User: The target is an ASCH domain-containing protein from a Chloroflexota bacterium: MTSVTEGSMEKLVLAITAEHADALLDGTRAADHRTSPPAHLPAKAYLAVVGTGTVVGECVLGERSGRTKAGWTLPVTKARRYKRPRPVADFGLQKIPRSFRYV

The starting binder is a nanobody: EVQLVESGGGLVQAGGFLRLSCELRGSTVSDYVVAWFRQAPGKEREFVAGMDSGTKYAEFVKGRFTISRDNAKSTVYLQMSSLKPEDTAIYFCARSTFIDIAFTPEFMDYWGRGTQVTVSS

Predicted structure:
Amino acid sequence: MTSVTEGSMEKLVLAITAEHADALLDGTRAADHRTSPPAHLPAKAYLAVVGTGTVVGECVLGERSGRTKAGWTLPVTKARRYKRPRPVADFGLQKIPRSFRYV
Amino acid sequence: EVQLVESGGGLVQAGGFLRLSCELRGSTVSDYVVAWFRQAPGKEREFVAGMDSGTKYAEFVKGRFTISRDNAKSTVYLQMSSLKPEDTAIYFCARSTFIDIAFTPEFMDYWGRGTQVTVSS
């Protein structure tokens, strides 16, 4: 069965705080929250830490699963930390996006 | 550990001004989303001003307050001018681990102890 794979997913750079990224990557948190969710989900998300300008890992960002006063809830699976942080430029961007950007 | 320490509150006459400060101490986490909230006696804590990739203000601010930051000092400021008696409240600095969210208390995960602002008529 090869009709749907991670290789066929859209890819985006997700702006994120270091603390939230660590929680996703160590498994203590399994969701992201934001007011302006990506239109095309699920997607592979590269976790770009604000302030440092580096991508520290990746995950799969899933379809919207709920709504709160603060925004939409997006499930996170398959979180994986990189051995070394990579500059966001390796992913085709000059700077961390305001929220996210497809790449 | 992240700690938020507010200062700069006090007693001021209507029409006056104050600058509140919020020093962020702890780990080297970049503080992307910081907000000021306030709480008057008998009222719910309400949003005043916030900073994420830009700035956002509650409607009642009407240009009277300005949020800013000094990265070298890990400090966020609230410059308050044209103060009114209804601005009397405890002002709290708060931080969220999430970005691109509505500024609501439930999504703020670090709070300061607050600083009292009292505006006399």
């Amino acid at each position: 069965m090869t009709s749907v794979t991670e290789g066929s997913m859209e890819k985006l750079v997700l702006a994120i705080t270091a603390e939230h990224a660590d929680a996703l990557l160590d498994g203590t948190r399994a969701a992201d929250h934001r007011t302006s969710p990506p239109a095309h989900l699920p997607a592979k998300a590269y976790l770009a830490v604000v302030g440092t300008g580096t991508v520290v890992g990746e995950c799969v960002l899933g379809e919207r699963s709920g709504r709160t006063k603060a925004g939409w809830t997006l499930p996170v699976t398959k979180a994986r930390r990189y051995k070394r942080p990579r500059p966001v430029a390796d992913f085709g961007l000059q700077k961390i996006p305001r929220s996210f950007r497809y790449v | 550990e992240v700690q938020l320490v507010e200062s700069g509150g006090g007693l001021v006459q209507a029409g006056g001004f104050l600058r509140l400060s919020c020093e962020l101490r702890g780990s080297t986490v970049s503080d992307y989303v910081v907000a000021w909230f306030r709480q008057a006696p008998g009222k719910e804590r309400e949003f005043v001003a916030g900073m994420d990739s830009g700035t956002k203000y509650a409607e009642f601010v009407k240009g009277r307050f300005t949020i800013s930051r000094d990265n070298a000092k890990s400090t966020v400021y609230l410059q308050m001018s044209s103060l009114k008696p209804e601005d009397t409240a405890i002002y709290f600095c708060a931080r969220s681990t999430f970005i691109d969210i509505a500024f609501t208390p439930e999504f703020m995960d670090y709070w300061g102890r607050g600083t009292q602002v009292t505006v006399s008529s």

Where do they meet?

Reply: The target's site includes a helix bearing Glu19 and His20, strand residues Ala15, His33 and Arg34, and loop residues such as Thr17, Arg29, Thr35, Ala70 and Arg98. The nanobody reaches it mainly through CDR3. Numbering is sequential along each chain, not by an antibody scheme. Nothing here is measured: all structures and binding effects are model predictions.

User: Call the best design so far the parent sequence. True or false: I99E changes its binding very little.

Reply: False; predicted binding deteriorates sharply. The binder's Ile99, in CDR3, rests against the target's Ala15, whereas the mutant has no reliable pose. A carboxylate is probably costly to bury against a methyl group.

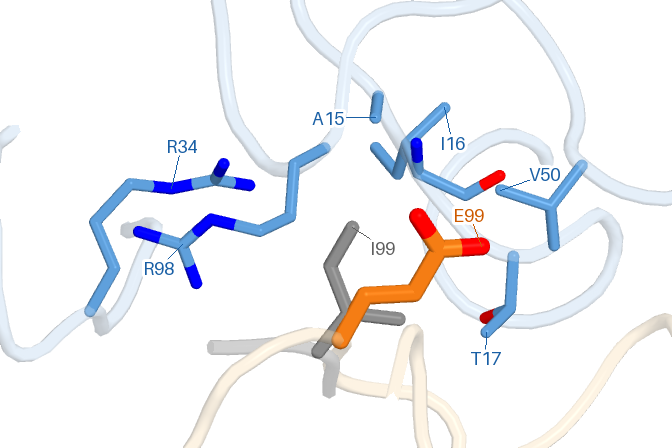
I99E overlaid on the earlier pose near target Ala15 and Arg34, with the old side chain gray, the new one orange and target residues blue. Here and below, any dashes link polar atoms that lie close in one sampled model; the discussion ignores those that don't recur across predictions.

User: If T97H and D100Q were the only differences from the parent sequence, would binding remain the same?

Reply: No, it is predicted to fall steeply. In CDR3, Thr97 hydrogen-bonds to the target's Thr17 and His20 backbone, and Asp100 to its Thr35, Ser99 and Ser36 backbone. The mutant cannot be placed with confidence. Both replacements enlarge snug polar residues, but their effects cannot be separated.

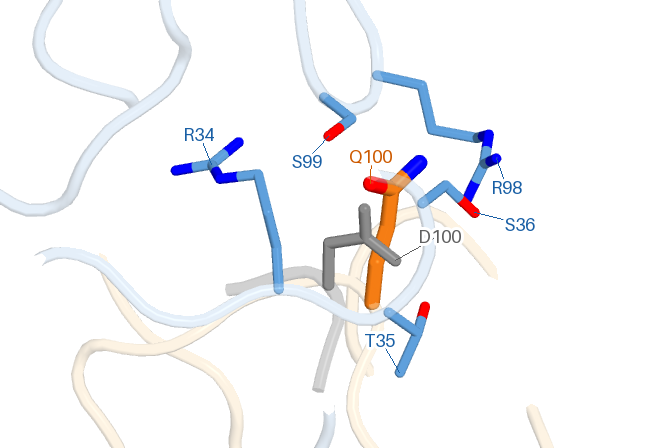
D100Q overlaid on the earlier pose, with target Arg34, Thr35, Ser36 and Ser99.

User: Report the expected outcome of T97D.

Reply: Binding is likely much improved. Asp97 gives up threonine's side-chain hydrogen bonds, keeps the backbone bond to target Thr17 and forms a salt bridge with target Arg29. The binder's Asp109 also pairs with that arginine. These pairings seem to outweigh having the target's negative Glu19 nearby. This mutant becomes the parent sequence.

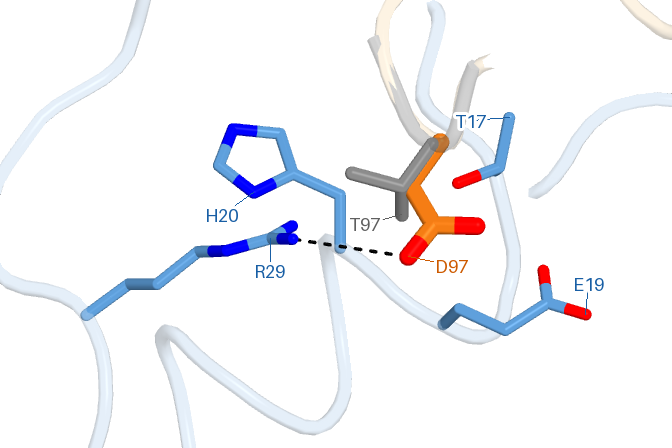
T97D among target Thr17, Glu19, His20 and Arg29.

User: How do S53G and D97L affect the thermodynamic favourability of binding?

Reply: It goes down a long way in the prediction. Leu97 keeps the backbone bond but cannot pair with target Arg29, which also loses touch with the binder's Phe98. In CDR2, Gly53 lacks serine's hydrogen bond to target Arg98. Losing a polar partner at either arginine could contribute.

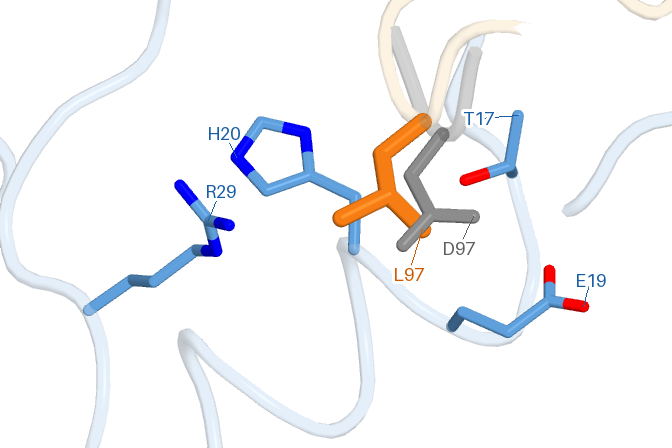
D97L with target Thr17, Glu19 and Arg29.

User: True or false: D31S with S53G changes binding very little.

Reply: False; modelled binding deteriorates. Ser31, in CDR1, touches target Val50 as aspartate does. Gly53 again drops the bond to target Arg98, and the binder's Tyr32 loses one to target Glu19. The serine hydroxyl at 53 may be useful, though this pair does not isolate it.

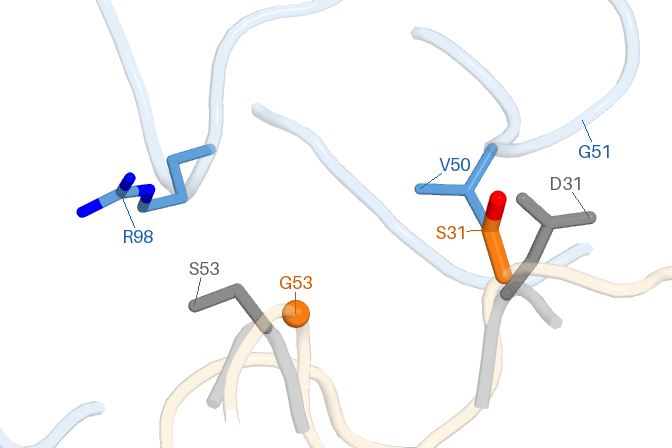
D31S and S53G near target Val50 and Arg98.

User: With only D31V and A102H, would binding remain the same?

Reply: No, it is expected to increase. Val31 offers target Val50 a nonpolar neighbour in place of a charge. In CDR3, His102 retains alanine's backbone bond to target Ala70 and also reaches target Thr35, while the binder's Ile101 and Thr104 settle against that Ala70. Either replacement could supply the gain, and both enter the parent sequence.

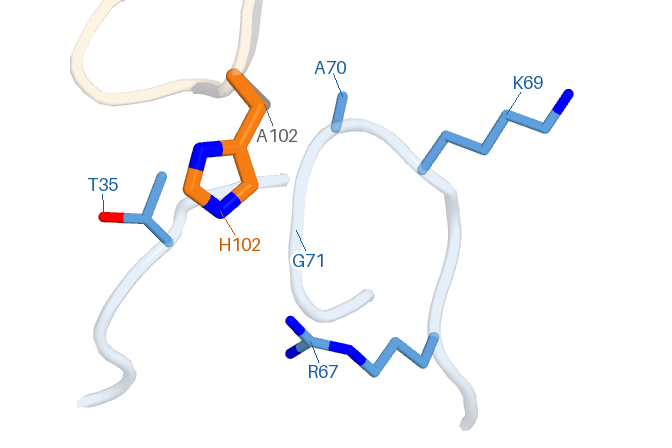
A102H beside target Thr35 and Ala70.

User: What is the expected outcome of F98L?

Reply: Binding is likely much impaired. The binder's Phe98, in CDR3, lies against target His20, Arg29 and His33. Leucine keeps the histidines but misses the arginine, suggesting that the broad aromatic ring matters in this parent sequence.

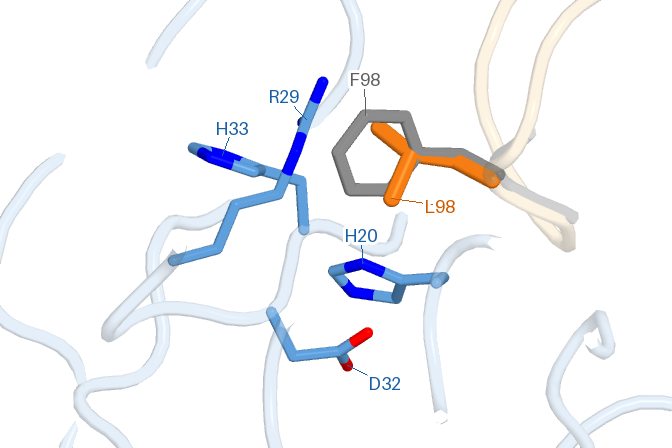
F98L among target His20, Arg29 and His33.

User: How is favourability affected by V33P, D97T and F98L together?

Reply: It is predicted to go up. Thr97 replaces the salt bridge to target Arg29 with a hydrogen bond and removes a negative charge beside target Glu19. That glutamate gains a bond from the binder's Tyr110, and binder Tyr32 switches to its backbone. Leu98 still touches the two histidines. In CDR1, Pro33 only grazes target Thr17, where valine has no steady contact.

Two of these changes look unfavourable from earlier mutants, so context evidently matters. Proline may reshape the loop, but the contacts do not settle the cause. All three are carried forward.

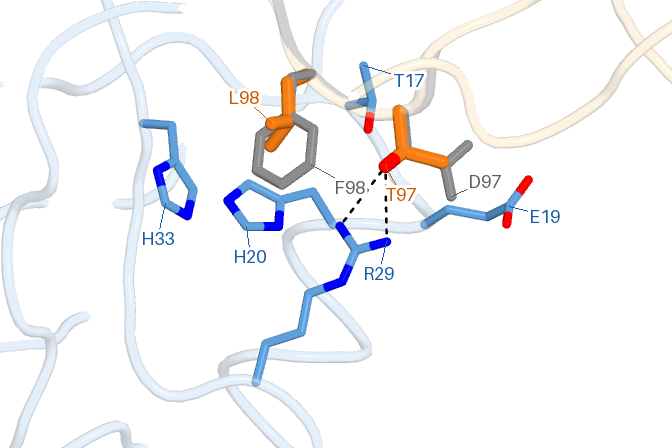
D97T and F98L with target Glu19, His20, Arg29 and His33.

User: True or false: R95G with D100E makes little difference.

Reply: False; computed binding deteriorates. Gly95, at the base of CDR3, forfeits arginine's salt bridge to target Glu19. Glu100 keeps the backbone pairing with target Thr35 but loses aspartate's side-chain bonds, perhaps because it is too long. Either loss could be responsible.

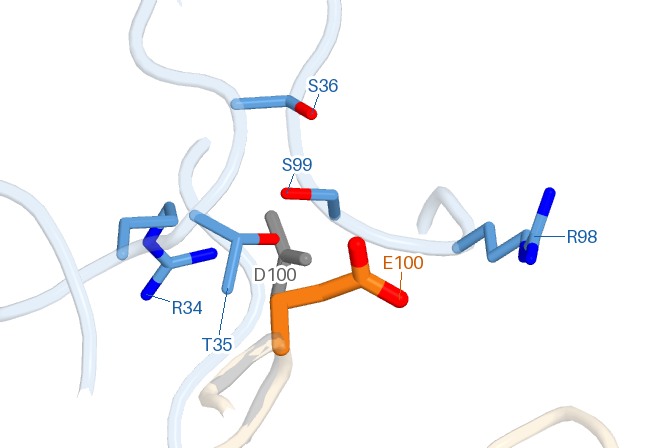
D100E near target Thr35, Ser36 and Ser99.

User: Would binding remain the same with P33I, T104Y and F107W?

Reply: No, a large decrease is predicted, and no dependable pose emerges. In the parent sequence's CDR3, Thr104 touches target Lys69, and Phe107 fits against target His33, Thr68 and Ala70. Bigger rings may crowd this patch, or losing the binder's Pro33 may alter CDR1.

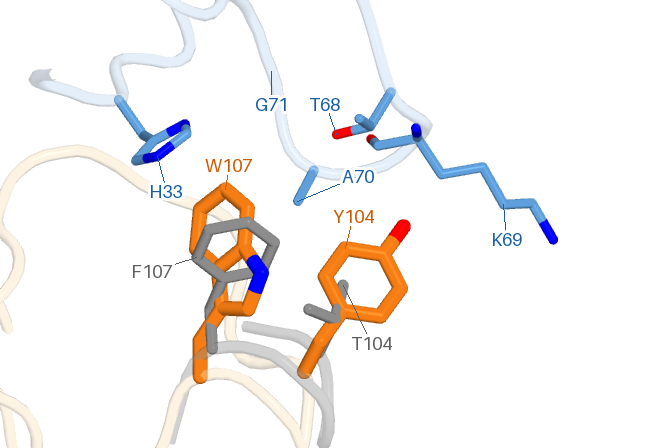
T104Y and F107W near target His33, Thr68, Lys69 and Ala70.

User: Report the expected outcome of I101P.

Reply: Binding is likely much impaired. Ile101, in CDR3, nestles against target His33 and Ala70, while proline merely brushes target Thr35. The binder's Asp100 also lets go of target Ser99, and its His102 loses the backbone bond to target Ala70. Proline's constrained backbone probably distorts this whole stretch.

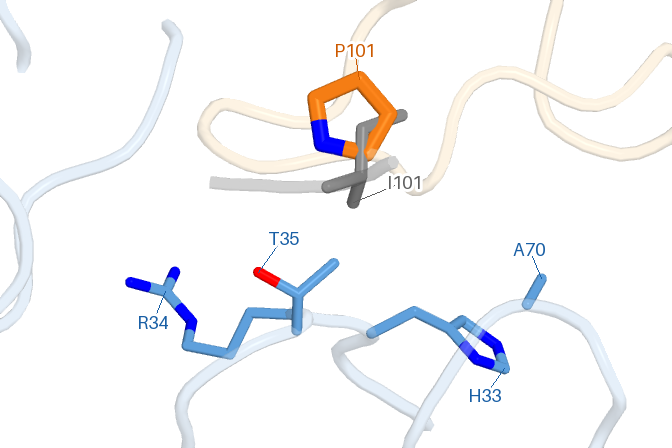
I101P with target His33, Thr35 and Ala70.

User: What do Y32H and L98I do to favourability?

Reply: It goes down markedly in the model. His32 still touches target Thr17 and Glu19, bonding to the glutamate's side chain instead of its backbone, and Ile98 still meets both target histidines. However, binder Thr97 and Asp109 lose their bonds to target Arg29, and binder Tyr110 its bond to Glu19. Modest shape changes apparently disturb the surrounding polar network.

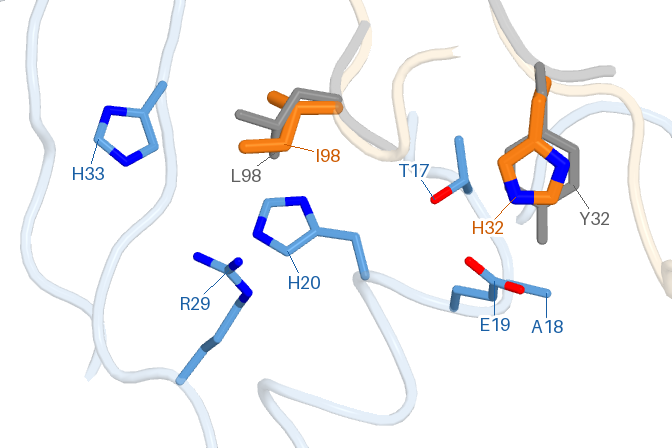
Y32H and L98I with target Thr17, Glu19, His20 and His33.

User: True or false: Y110S changes binding very little.

Reply: False; predicted binding deteriorates. Tyr110, at the end of CDR3, leans on target Glu19 and hydrogen-bonds to it. Serine also has a hydroxyl but seems too short to reach. The binder's Asp109 loses its salt bridge to target Arg29 and sits near Glu19, a like charge.

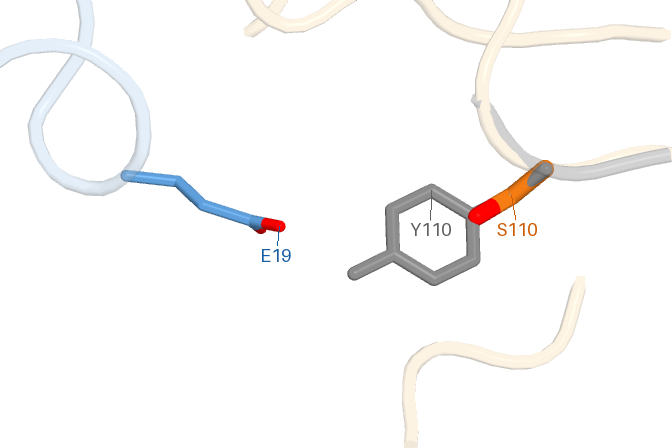
Y110S beside target Glu19.

User: If S53Q and D100Q were the only differences, would binding remain the same?

Reply: Yes, it is predicted to stay about the same. Gln53 lies along target Arg98 and bonds to its backbone, where serine now makes scant contact. Gln100 keeps backbone bonding to target Thr35 but sheds aspartate's side-chain bonds. A gain may offset a loss, or both may be minor. The parent sequence stays.

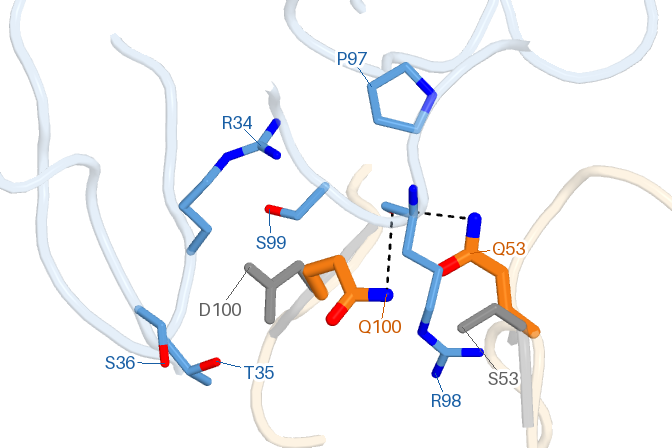
S53Q and D100Q near target Thr35, Arg98 and Ser99.

User: What outcome is expected from L98H with I99E?

Reply: Binding is likely much impaired, with no trustworthy pose. The mutant puts polar groups where nonpolar ones meet target His20, His33 and Ala15. I99E is damaging alone in the starting design, so it may suffice here, leaving the binder's His98 hard to judge.

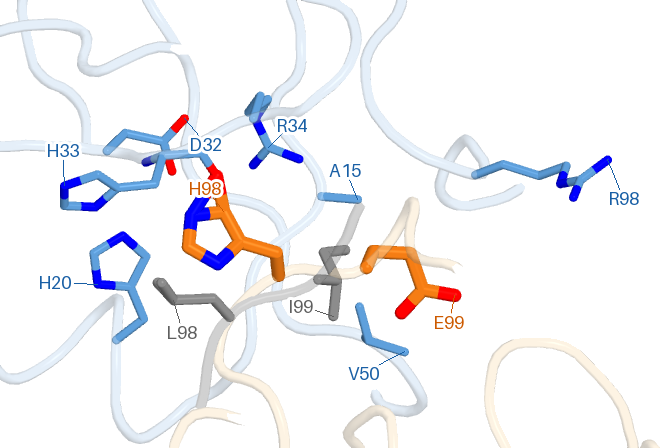
L98H and I99E near target Ala15, His20 and His33.

User: How is favourability affected by Y32K, D100Q and H102E?

Reply: It is computed to drop substantially. Lys32 abandons tyrosine's contacts with target Thr17 and Glu19, despite a charge complementary to the glutamate. Binder Val31 and Tyr110 lose their partners too. Gln100 again trades away aspartate's side-chain bonds, here gaining one to target Arg98, while Glu102 keeps histidine's contacts. The lost tyrosine is a plausible cause, but is not isolated.

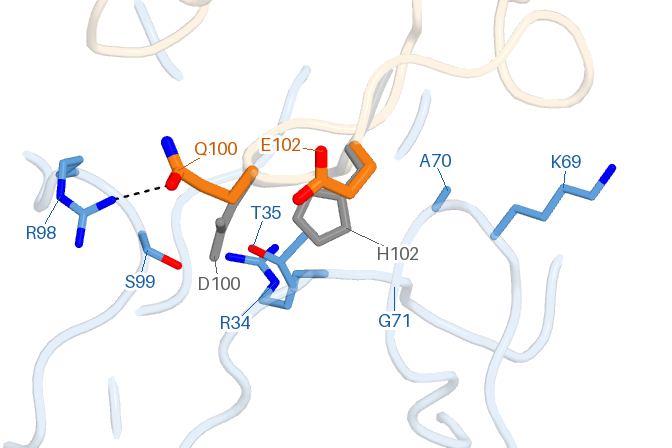
D100Q and H102E with target Thr35, Ala70, Arg98 and Ser99.

User: Which design comes out best overall?

Reply: The one carrying D31V, V33P, F98L and A102H, with position 97 back at threonine: EVQLVESGGGLVQAGGFLRLSCELRGSTVSVYPVAWFRQAPGKEREFVAGMDSGTKYAEFVKGRFTISRDNAKSTVYLQMSSLKPEDTAIYFCARSTLIDIHFTPEFMDYWGRGTQVTVSS

Its modelled interface is confident, and its predicted binding is far better than the starting design's.

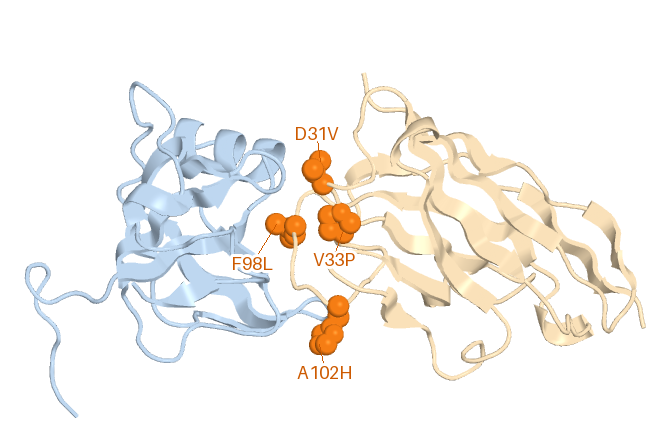
The final complex, with the target pale blue, the binder pale orange and side chains differing from the start as orange spheres.

User: What does this target want from a binder?

Reply: The predictions favor a CDR3 with nonpolar Ile99 against target Ala15, and Ile101 and Phe107 against target His33 and Ala70. Binder positions 100 and 102 pair their backbones with target Thr35 and Ala70. Aspartate makes the fullest side-chain bonding at 100, although glutamine is tolerated alongside Gln53.

They also favor polar partners for the site's charges: binder Arg95, Tyr32 and Tyr110 around target Glu19, and binder Asp109 with threonine or aspartate at 97 for target Arg29. Binder position 98 suits a hydrophobic side chain, with leucine succeeding only in company with Pro33 and Thr97. Val31 and His102 help as a pair.

The predictions argue against glutamate at binder position 99, proline at 101 and serine at 110. Less certainly, since these come in combinations, they disfavor glycine at 53 or 95, replacing Tyr32, and bulkier residues at 97, 104 and 107.